The target is dynein light chain from Protostomia.

Target sequence: MNNSVIKNADMSHQMQKHALAVGIDSVRKYELEKDIADQLKKEFDTRYGPTWHCIVGRNFGSSVTHEPDSFIYFYVEKYAVLLYKSG

Starting nanobody, numbered sequentially along its chain: QVQLQESGGGLVQPGGSLRLSCAASGFSLSDYGVSWVRQAPGEGREWVSRIRADFGFKYYADSVKGRFTIARDNVKNTLYLLMDSLKSDDTAVYYCARPEGRGAPMDELGYWGQGTQVTVSS

Modelled complex:
């Protein structure tokens, strides 16, 4: 079982599973938070259409406006991942 | 100058244990993830294990999970691979390797040691 957990989502279950999978893969492949975020954003822009935004870090607050069914906040290991569509 | 130098290989019986070391210079293990990769005679290279710089997360190939342990000592700038329950299939030259840069994918390894031979034979 992966060390990942969804904290909050407005997103289909299929898309949630995809976000976790890409997040886990990106953490395995990239050392820098900005590169992890870039992979998630690019994958979601390509697969589900623009415009997605992604923030990866350890501890942050956020307040965003997002489109319906296009928001997830989750952890992969100790990385907090915010991924949402707006614009 | 980035250098990686492996040591600790040798001949061991099946079921035995070995500890490999990889001395790193020219960069800090606190800044770069580093991998163990092995190459058996006549075969391609096989990724074995990796430790991330950030948080020290550890990853293992399925073929070694539960038997091998990766570790690092950031003070000595040395990476380790503790190999337990060794099998003949583990016979290979073992390399430690690092990506070209911190932004490079971990599977694009640009700096390699010379390798250390591990032979598991009854």
């Amino acid at each position: 079982m992966n060390n990942s957990v969804i904290k909050n989502a407005d997103m289909s279950h299929q898309m949630q599973k995809h976000a976790l999978a890409v997040g886990i893969d990106s953490v395995r492949k990239y050392e820098l938070e900005k590169d992890i975020a870039d992979q998630l954003k690019k994958e979601f822009d390509t697969r589900y259409g623009p415009t997605w935004h992604c923030i990866v870090g350890r501890n942050f607050g956020s307040s965003v406006t997002h489109e319906p069914d296009s928001f997830i906040y989750f952890y992969v290991e100790k990385y907090a991942v915010l991924l949402y569509k707006s614009g | 100058q980035v250098q990686l130098q492996e040591s600790g290989g040798g001949l061991v019986q099946p079921g035995g244990s070995l500890r490999l070391s990889c001395a790193a210079s020219g960069f800090s293990l606190s800044d770069y993830g580093v991998s163990w990769v092995r190459q058996a005679p006549g075969e391609g290279r096989e990724w074995v294990s990796r430790i991330r710089a950030d948080f020290g997360f550890k990853y293992y190939a399925d073929s070694v999970k539960g038997r091998f342990t990766i570790a690092r000592d950031n003070v000595k700038n040395t990476l380790y691979l503790l190999m337990d329950s060794l099998k003949s299939d583990d016979t290979a030259v073992y390399y430690c390797a690092r990506p070209e840069g911190r932004g490079a994918p971990m599977d694009e390894l640009g700096y390699w040691g010379q390798g250390t031979q591990v032979t598991v034979s009854s």

Nothing here is measured in a lab: every structure and every outcome is a computed prediction.

In round 1, p.Ala53Arg is predicted to be strongly detrimental to binding. In the starting design, Ala53 of CDR2 rests against target Glu31 and hydrogen bonds to it through the backbone. Arginine might seem a natural partner for a glutamate, but the edited binder cannot be placed reliably on the target. A likely reading is that this close approach leaves no room for a long side chain.

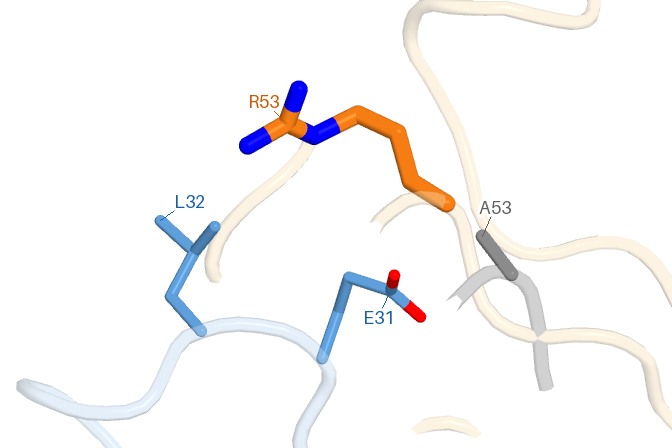
The site of p.Ala53Arg, with the old side chain in gray, the new one in orange, and target Glu31 and Leu32 in blue. These views use one predicted model apiece and draw its polar contacts as dashes; the text counts only contacts that most of the models share.

Once p.Asp31Ser + p.Ala53Val is introduced in round 2, the nanobody becomes a weaker predicted binder. Beforehand, binder Asp31 in CDR1 only grazes target Glu31, while Ala53 sits directly against it. Afterward, the modelled complex is too uncertain to read. Branched valine may crowd the backbone hydrogen bond, although the effects of the two edits cannot be separated.

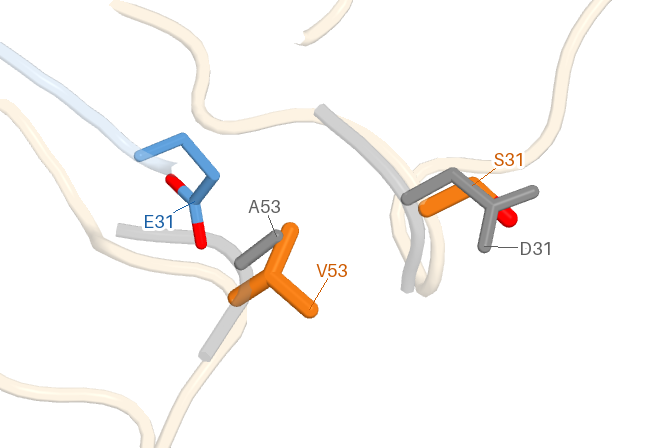
The edits p.Asp31Ser + p.Ala53Val, shown with target Glu31.

Engineered into the starting design in round 3, p.Phe57Gln preserves predicted binding. The CDR2 phenylalanine lies against target Glu77 and Lys78, whereas glutamine keeps only Glu77. Elsewhere, binder Tyr59 gains a hydrogen bond to target Glu77, and binder Asp54 loses its salt bridge with target Arg58. The ring appears dispensable, but the edit brings no advantage and is not kept.

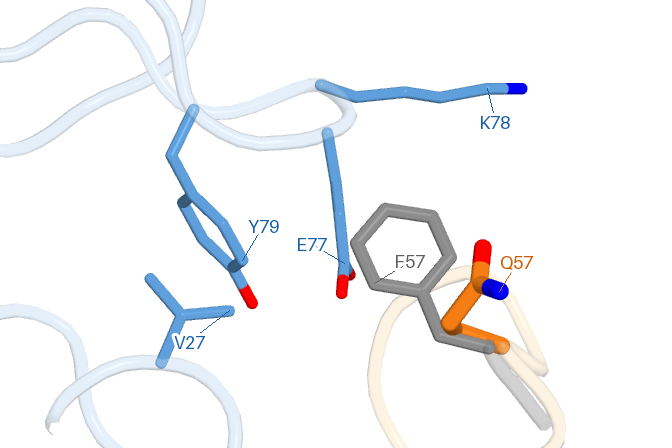
A view of p.Phe57Gln beside target Val27, Glu77, Lys78 and Tyr79.

In round 4, p.Gly103Ser is predicted to make a better binder than the starting design. Gly103 in CDR3 merely brushes target Tyr30, Leu32 and Asp35, while serine hydrogen bonds to target Lys34 and Asp35. A small hydroxyl group can both accept and donate hydrogen bonds, which probably suits these neighbors of opposite charge. This variant becomes the current lead.

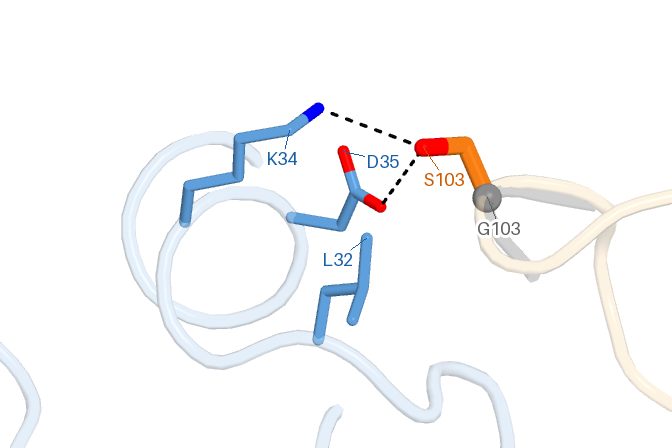
The site of p.Gly103Ser, with target Leu32, Lys34 and Asp35.

As I read the prediction for round 5, p.Arg102Trp + p.Ala104Trp is a large loss for binding. In the current lead's CDR3, Arg102 leans on target Leu32 and Ala104 hardly reaches target Lys29. With both tryptophans present, no dependable binding arrangement emerges. Two bulky rings flanking Ser103 may keep the loop from seating, though either edit alone could be responsible.

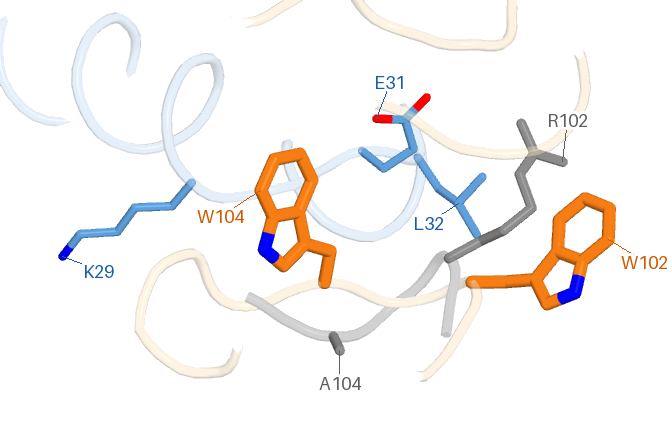
The edits p.Arg102Trp + p.Ala104Trp near target Lys29, Glu31 and Leu32.

With p.Arg52Phe + p.Ala53Tyr in round 6, the complex is expected to form far less readily. Arg52 in CDR2 hydrogen bonds to the target backbone at Val27, Tyr30 and Glu31, and also to target Tyr79, while forming a salt bridge with Glu31. The edited binder has no trustworthy placement. Phenylalanine cannot supply those polar bonds, and tyrosine again enlarges the small residue against target Glu31, so both edits are plausible causes.

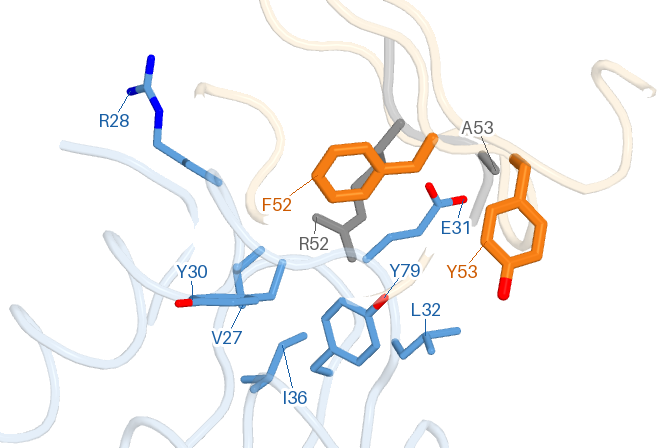
The edits p.Arg52Phe + p.Ala53Tyr among target residues including Val27, Tyr30, Glu31 and Tyr79.

For predicted binding, p.Asp54Lys in round 7 is neutral. Asp54 in CDR2 sits near the like charge of target Glu33 and hydrogen bonds to target Tyr79. Lysine forms a salt bridge with Glu33 and keeps the backbone bond to target Glu31, but gives up the bond to Tyr79. The gain and loss may roughly cancel, and the edit is not carried forward.

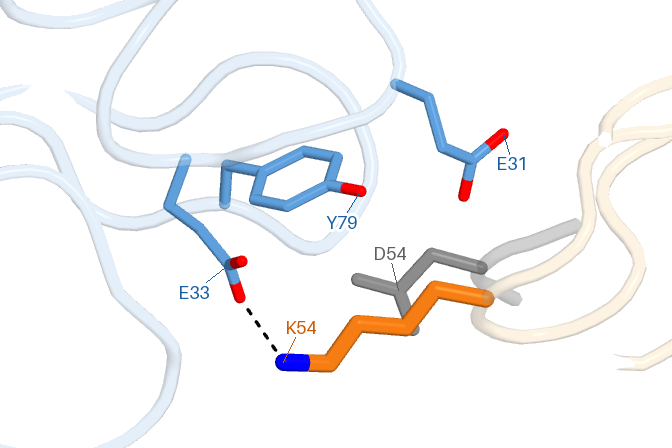
A view of p.Asp54Lys with target Glu31, Glu33 and Tyr79.

Once p.Phe55Gln is introduced in round 8, modelled binding is neither tighter nor weaker. Phe55 in CDR2 nestles against target Arg58, Lys78 and Tyr79. Glutamine retains only Arg58, while binder Tyr59 picks up contact with target Glu77, perhaps compensating. An uncharged polar side chain seems tolerable here, but the current lead keeps phenylalanine.

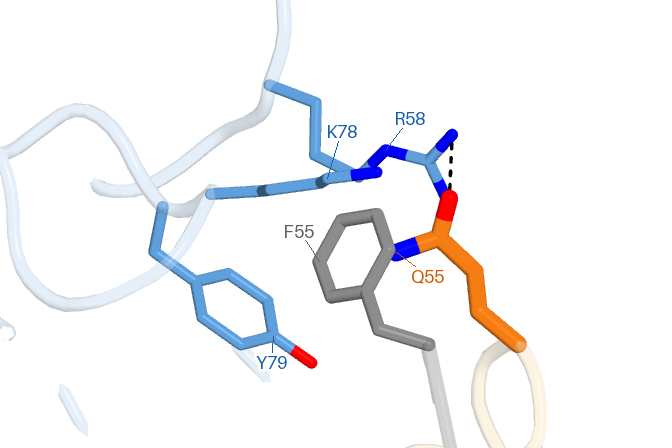
The site of p.Phe55Gln beside target Arg58, Lys78 and Tyr79.

Engineered into the current lead in round 9, p.Arg52Lys + p.Asp54Gln tightens predicted binding. Binder Lys52 keeps the hydrogen bonds to target Tyr79 and the backbone of Val27 and Tyr30, though it loses arginine's salt bridge and backbone bond with Glu31. Binder Gln54 retains the bonds to target Glu31 and Tyr79, settles against the Tyr79 ring and adds a hydrogen bond to Glu33. Replacing charge repulsion with a hydrogen bond is a plausible benefit, but neither edit is tested alone. Both are carried forward.

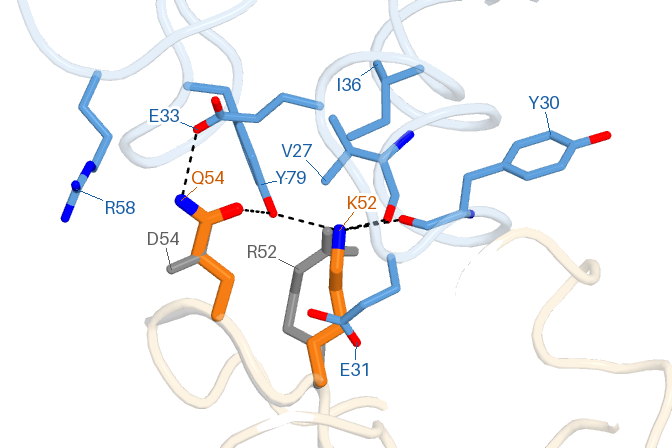
The edits p.Arg52Lys + p.Asp54Gln among target residues including Val27, Tyr30, Glu31, Glu33 and Tyr79.

Against the current lead, p.Ser103Lys in round 10 is predicted to leave a much poorer binder. Lysine forms a salt bridge with target Asp35, but replaces serine's hydrogen bonds and brings a positive charge close to target Lys34. Farther away, binder Gly33 loses its backbone bond to target Glu31, and binder Gln54 its bonds to Glu33 and Tyr79. Repulsion and extra length may shift the whole binder.

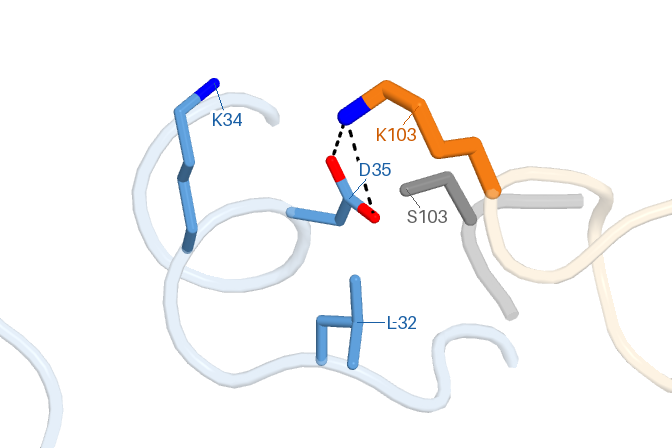
A view of p.Ser103Lys with target Leu32, Lys34 and Asp35.

The way I see the computed result, p.Ser103Asp in round 11 is a large loss for binding. Aspartate only skims the target, with no hydrogen bond to Lys34 or Asp35, and the bond from binder Gly33 to target Glu31 disappears again. Together with round 10, this suggests that either charge meets an unfavorable neighbor here, whereas neutral serine can engage both.

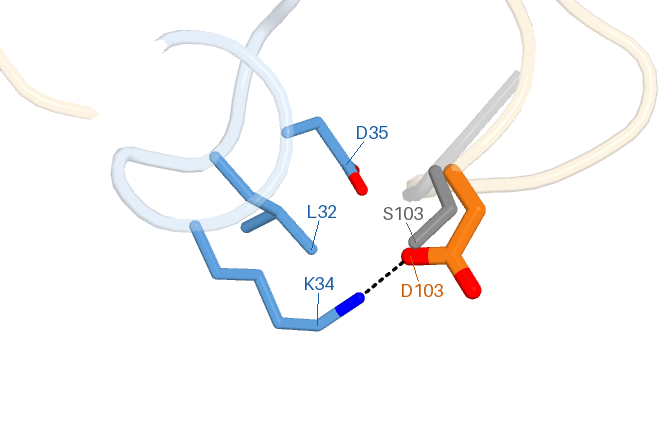
The site of p.Ser103Asp beside target Leu32, Lys34 and Asp35.

If the binder undergoes p.Gln54Met + p.Tyr59Gln, as in round 12, its complex is expected to form less readily. Met54 touches target Glu33 and Tyr79 without glutamine's hydrogen bonds to them. Gln59, also in CDR2, rests on target Arg28 as tyrosine does, while binder Phe57 slips away from target Lys78 and Tyr79. The missing polar bonds may matter, but the smaller side chain at position 59 could also contribute.

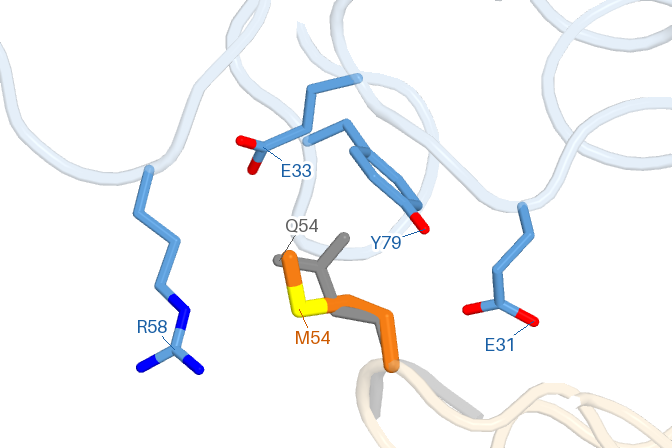
The edit p.Gln54Met, shown with target Glu31, Glu33, Arg58 and Tyr79.

In round 13, p.Phe55Glu is strongly detrimental to modelled binding. Glutamate forms a salt bridge with target Arg58, but the ring's packing against Arg58, Lys78 and Tyr79 is gone. Neighboring binder Gln54 also loses its hold on target Glu33 and Tyr79. Since glutamine is tolerated in round 8, albeit in an earlier lead, the charge is a likelier problem than the missing ring.

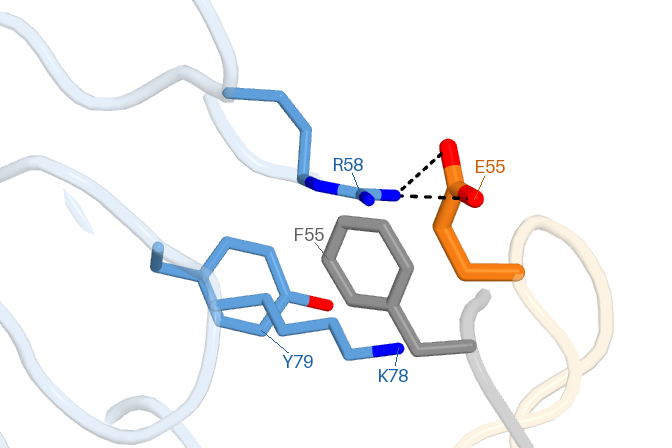
A view of p.Phe55Glu with target Arg58, Lys78 and Tyr79.

Once p.Phe55Lys is introduced in round 14, the nanobody becomes a far weaker predicted binder. Lysine reaches target Glu33 for a salt bridge, but lies against the positive Arg58 and leaves Lys78 and Tyr79. Binder Gln54 again loses its bonds to Glu33 and Tyr79, and binder Gly33 its bond to target Glu31. Either charge at position 55 appears to buy a salt bridge at the expense of the surrounding network.

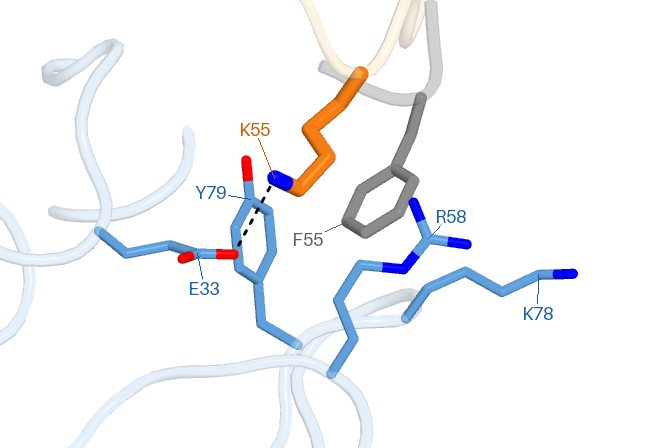
The site of p.Phe55Lys among target Glu33, Arg58, Lys78 and Tyr79.

Built into the current lead in round 15, p.Lys52Arg + p.Met106Leu leaves computed binding about the same. Binder Arg52 regains its bond to the backbone of target Glu31. In CDR3, Leu106 keeps methionine's backbone-to-backbone hydrogen bond with target Lys29 and lies against Lys29 and Tyr30. Both conservative swaps seem acceptable, unless their effects cancel, which hints that Gln54 matters more than Lys52 in round 9. Neither edit is kept.

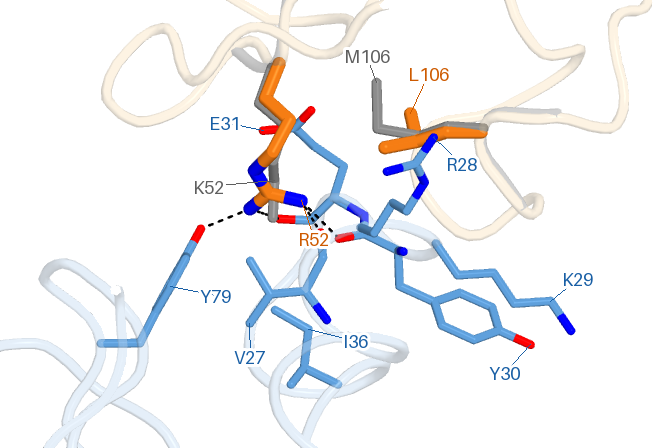
The edits p.Lys52Arg + p.Met106Leu with target residues including Val27, Lys29, Tyr30, Glu31 and Tyr79.

Against the current lead, p.Lys52His + p.Ala104Glu in round 16 is predicted to give a much poorer binder. His52 hydrogen bonds to target Glu31 and Tyr79 but misses the backbone of Val27 and Tyr30. Glu104, like alanine, scarcely meets the target. Binder Gly33 and Gln54 also lose bonds, to target Glu31 and Tyr79 respectively. Histidine may be too short to replace lysine, though a cost from the added glutamate cannot be excluded.

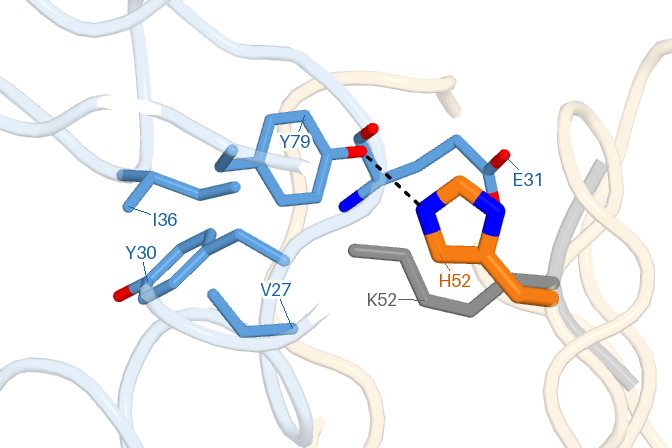
The edit p.Lys52His beside target Val27, Tyr30, Glu31, Ile36 and Tyr79.

I read p.Phe57Leu in round 17 as a predicted gain for binding. In the current lead, Phe57 contacts target Val27, Glu77, Lys78 and Tyr79, whereas leucine touches only Glu77. The contacts do not explain the improvement, although a smaller nonpolar side chain might fit more easily. Leu57 joins the current lead.

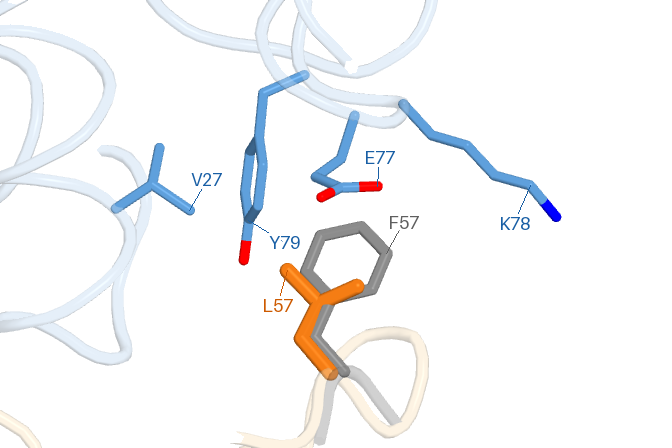
A view of p.Phe57Leu with target Val27, Glu77, Lys78 and Tyr79.

With p.Leu57Asn in round 18, the complex is expected to form far less readily. Asparagine trades leucine's packing against target Glu77 for a hydrogen bond. Binder Tyr59 also bonds to Glu77, while binder Gln54 no longer rests against target Tyr79. The new bonds may not repay the cost of shedding water. Because glutamine matches phenylalanine in round 3, polarity alone is an unlikely explanation, and asparagine's smaller packing surface may matter.

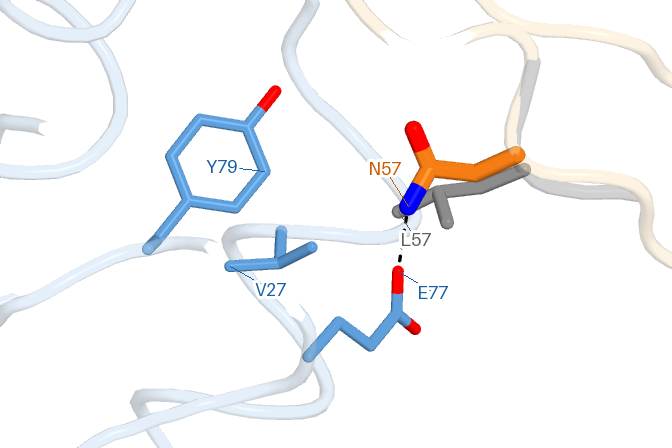
The site of p.Leu57Asn beside target Val27, Glu77 and Tyr79.

The best design overall is the lead from round 17, carrying p.Arg52Lys + p.Asp54Gln + p.Phe57Leu + p.Gly103Ser. Its predicted binding ranks far above that of the starting design, and its interface is modelled with confidence.

Final sequence: QVQLQESGGGLVQPGGSLRLSCAASGFSLSDYGVSWVRQAPGEGREWVSRIKAQFGLKYYADSVKGRFTIARDNVKNTLYLLMDSLKSDDTAVYYCARPEGRSAPMDELGYWGQGTQVTVSS

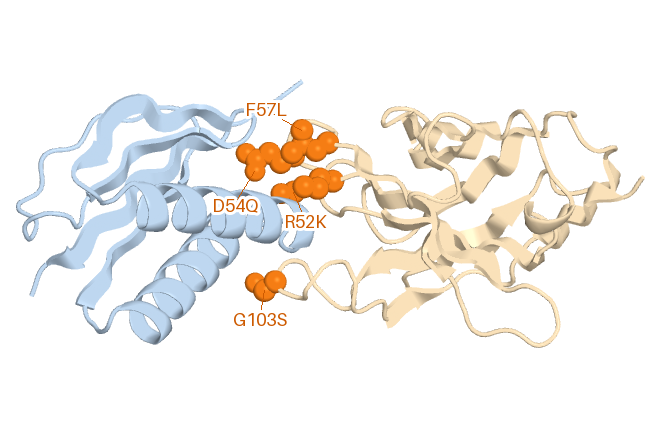
The whole final complex, with the target in pale blue, the binder in pale orange and the side chains that differ from the start as orange spheres.

The predictions favor a binder whose CDR2 grips the target around Glu31 and Tyr79. Binder position 52 suits a long, positive hydrogen bond donor, lysine or arginine, that reaches the target backbone at Val27 and Tyr30. Position 53 does best as a small alanine, and the preferred design has glutamine at 54, bonding to both target Glu33 and Tyr79. Position 55 calls for an uncharged side chain, with phenylalanine covering target Arg58, Lys78 and Tyr79. Leucine is the best residue tried at 57, and Tyr59 remains against target Arg28.

In CDR3, the predictions favor a small, neutral serine at 103 to bridge target Lys34 and Asp35. Around it, binder Arg102 rests on target Leu32, while Pro105 and Met106 cover target Lys29 and Tyr30, with leucine apparently acceptable at 106.

They disfavor either charge at binder positions 55 and 103, and asparagine at 57. Designs with larger residues at 53, rings at 52 or paired tryptophans at 102 and 104 also fare poorly, though mostly as combined edits. Opposite charges sit close together on this target, so a new salt bridge is no assurance of better predicted binding, and neutral side chains that preserve the neighboring hydrogen bonds are the safer choice.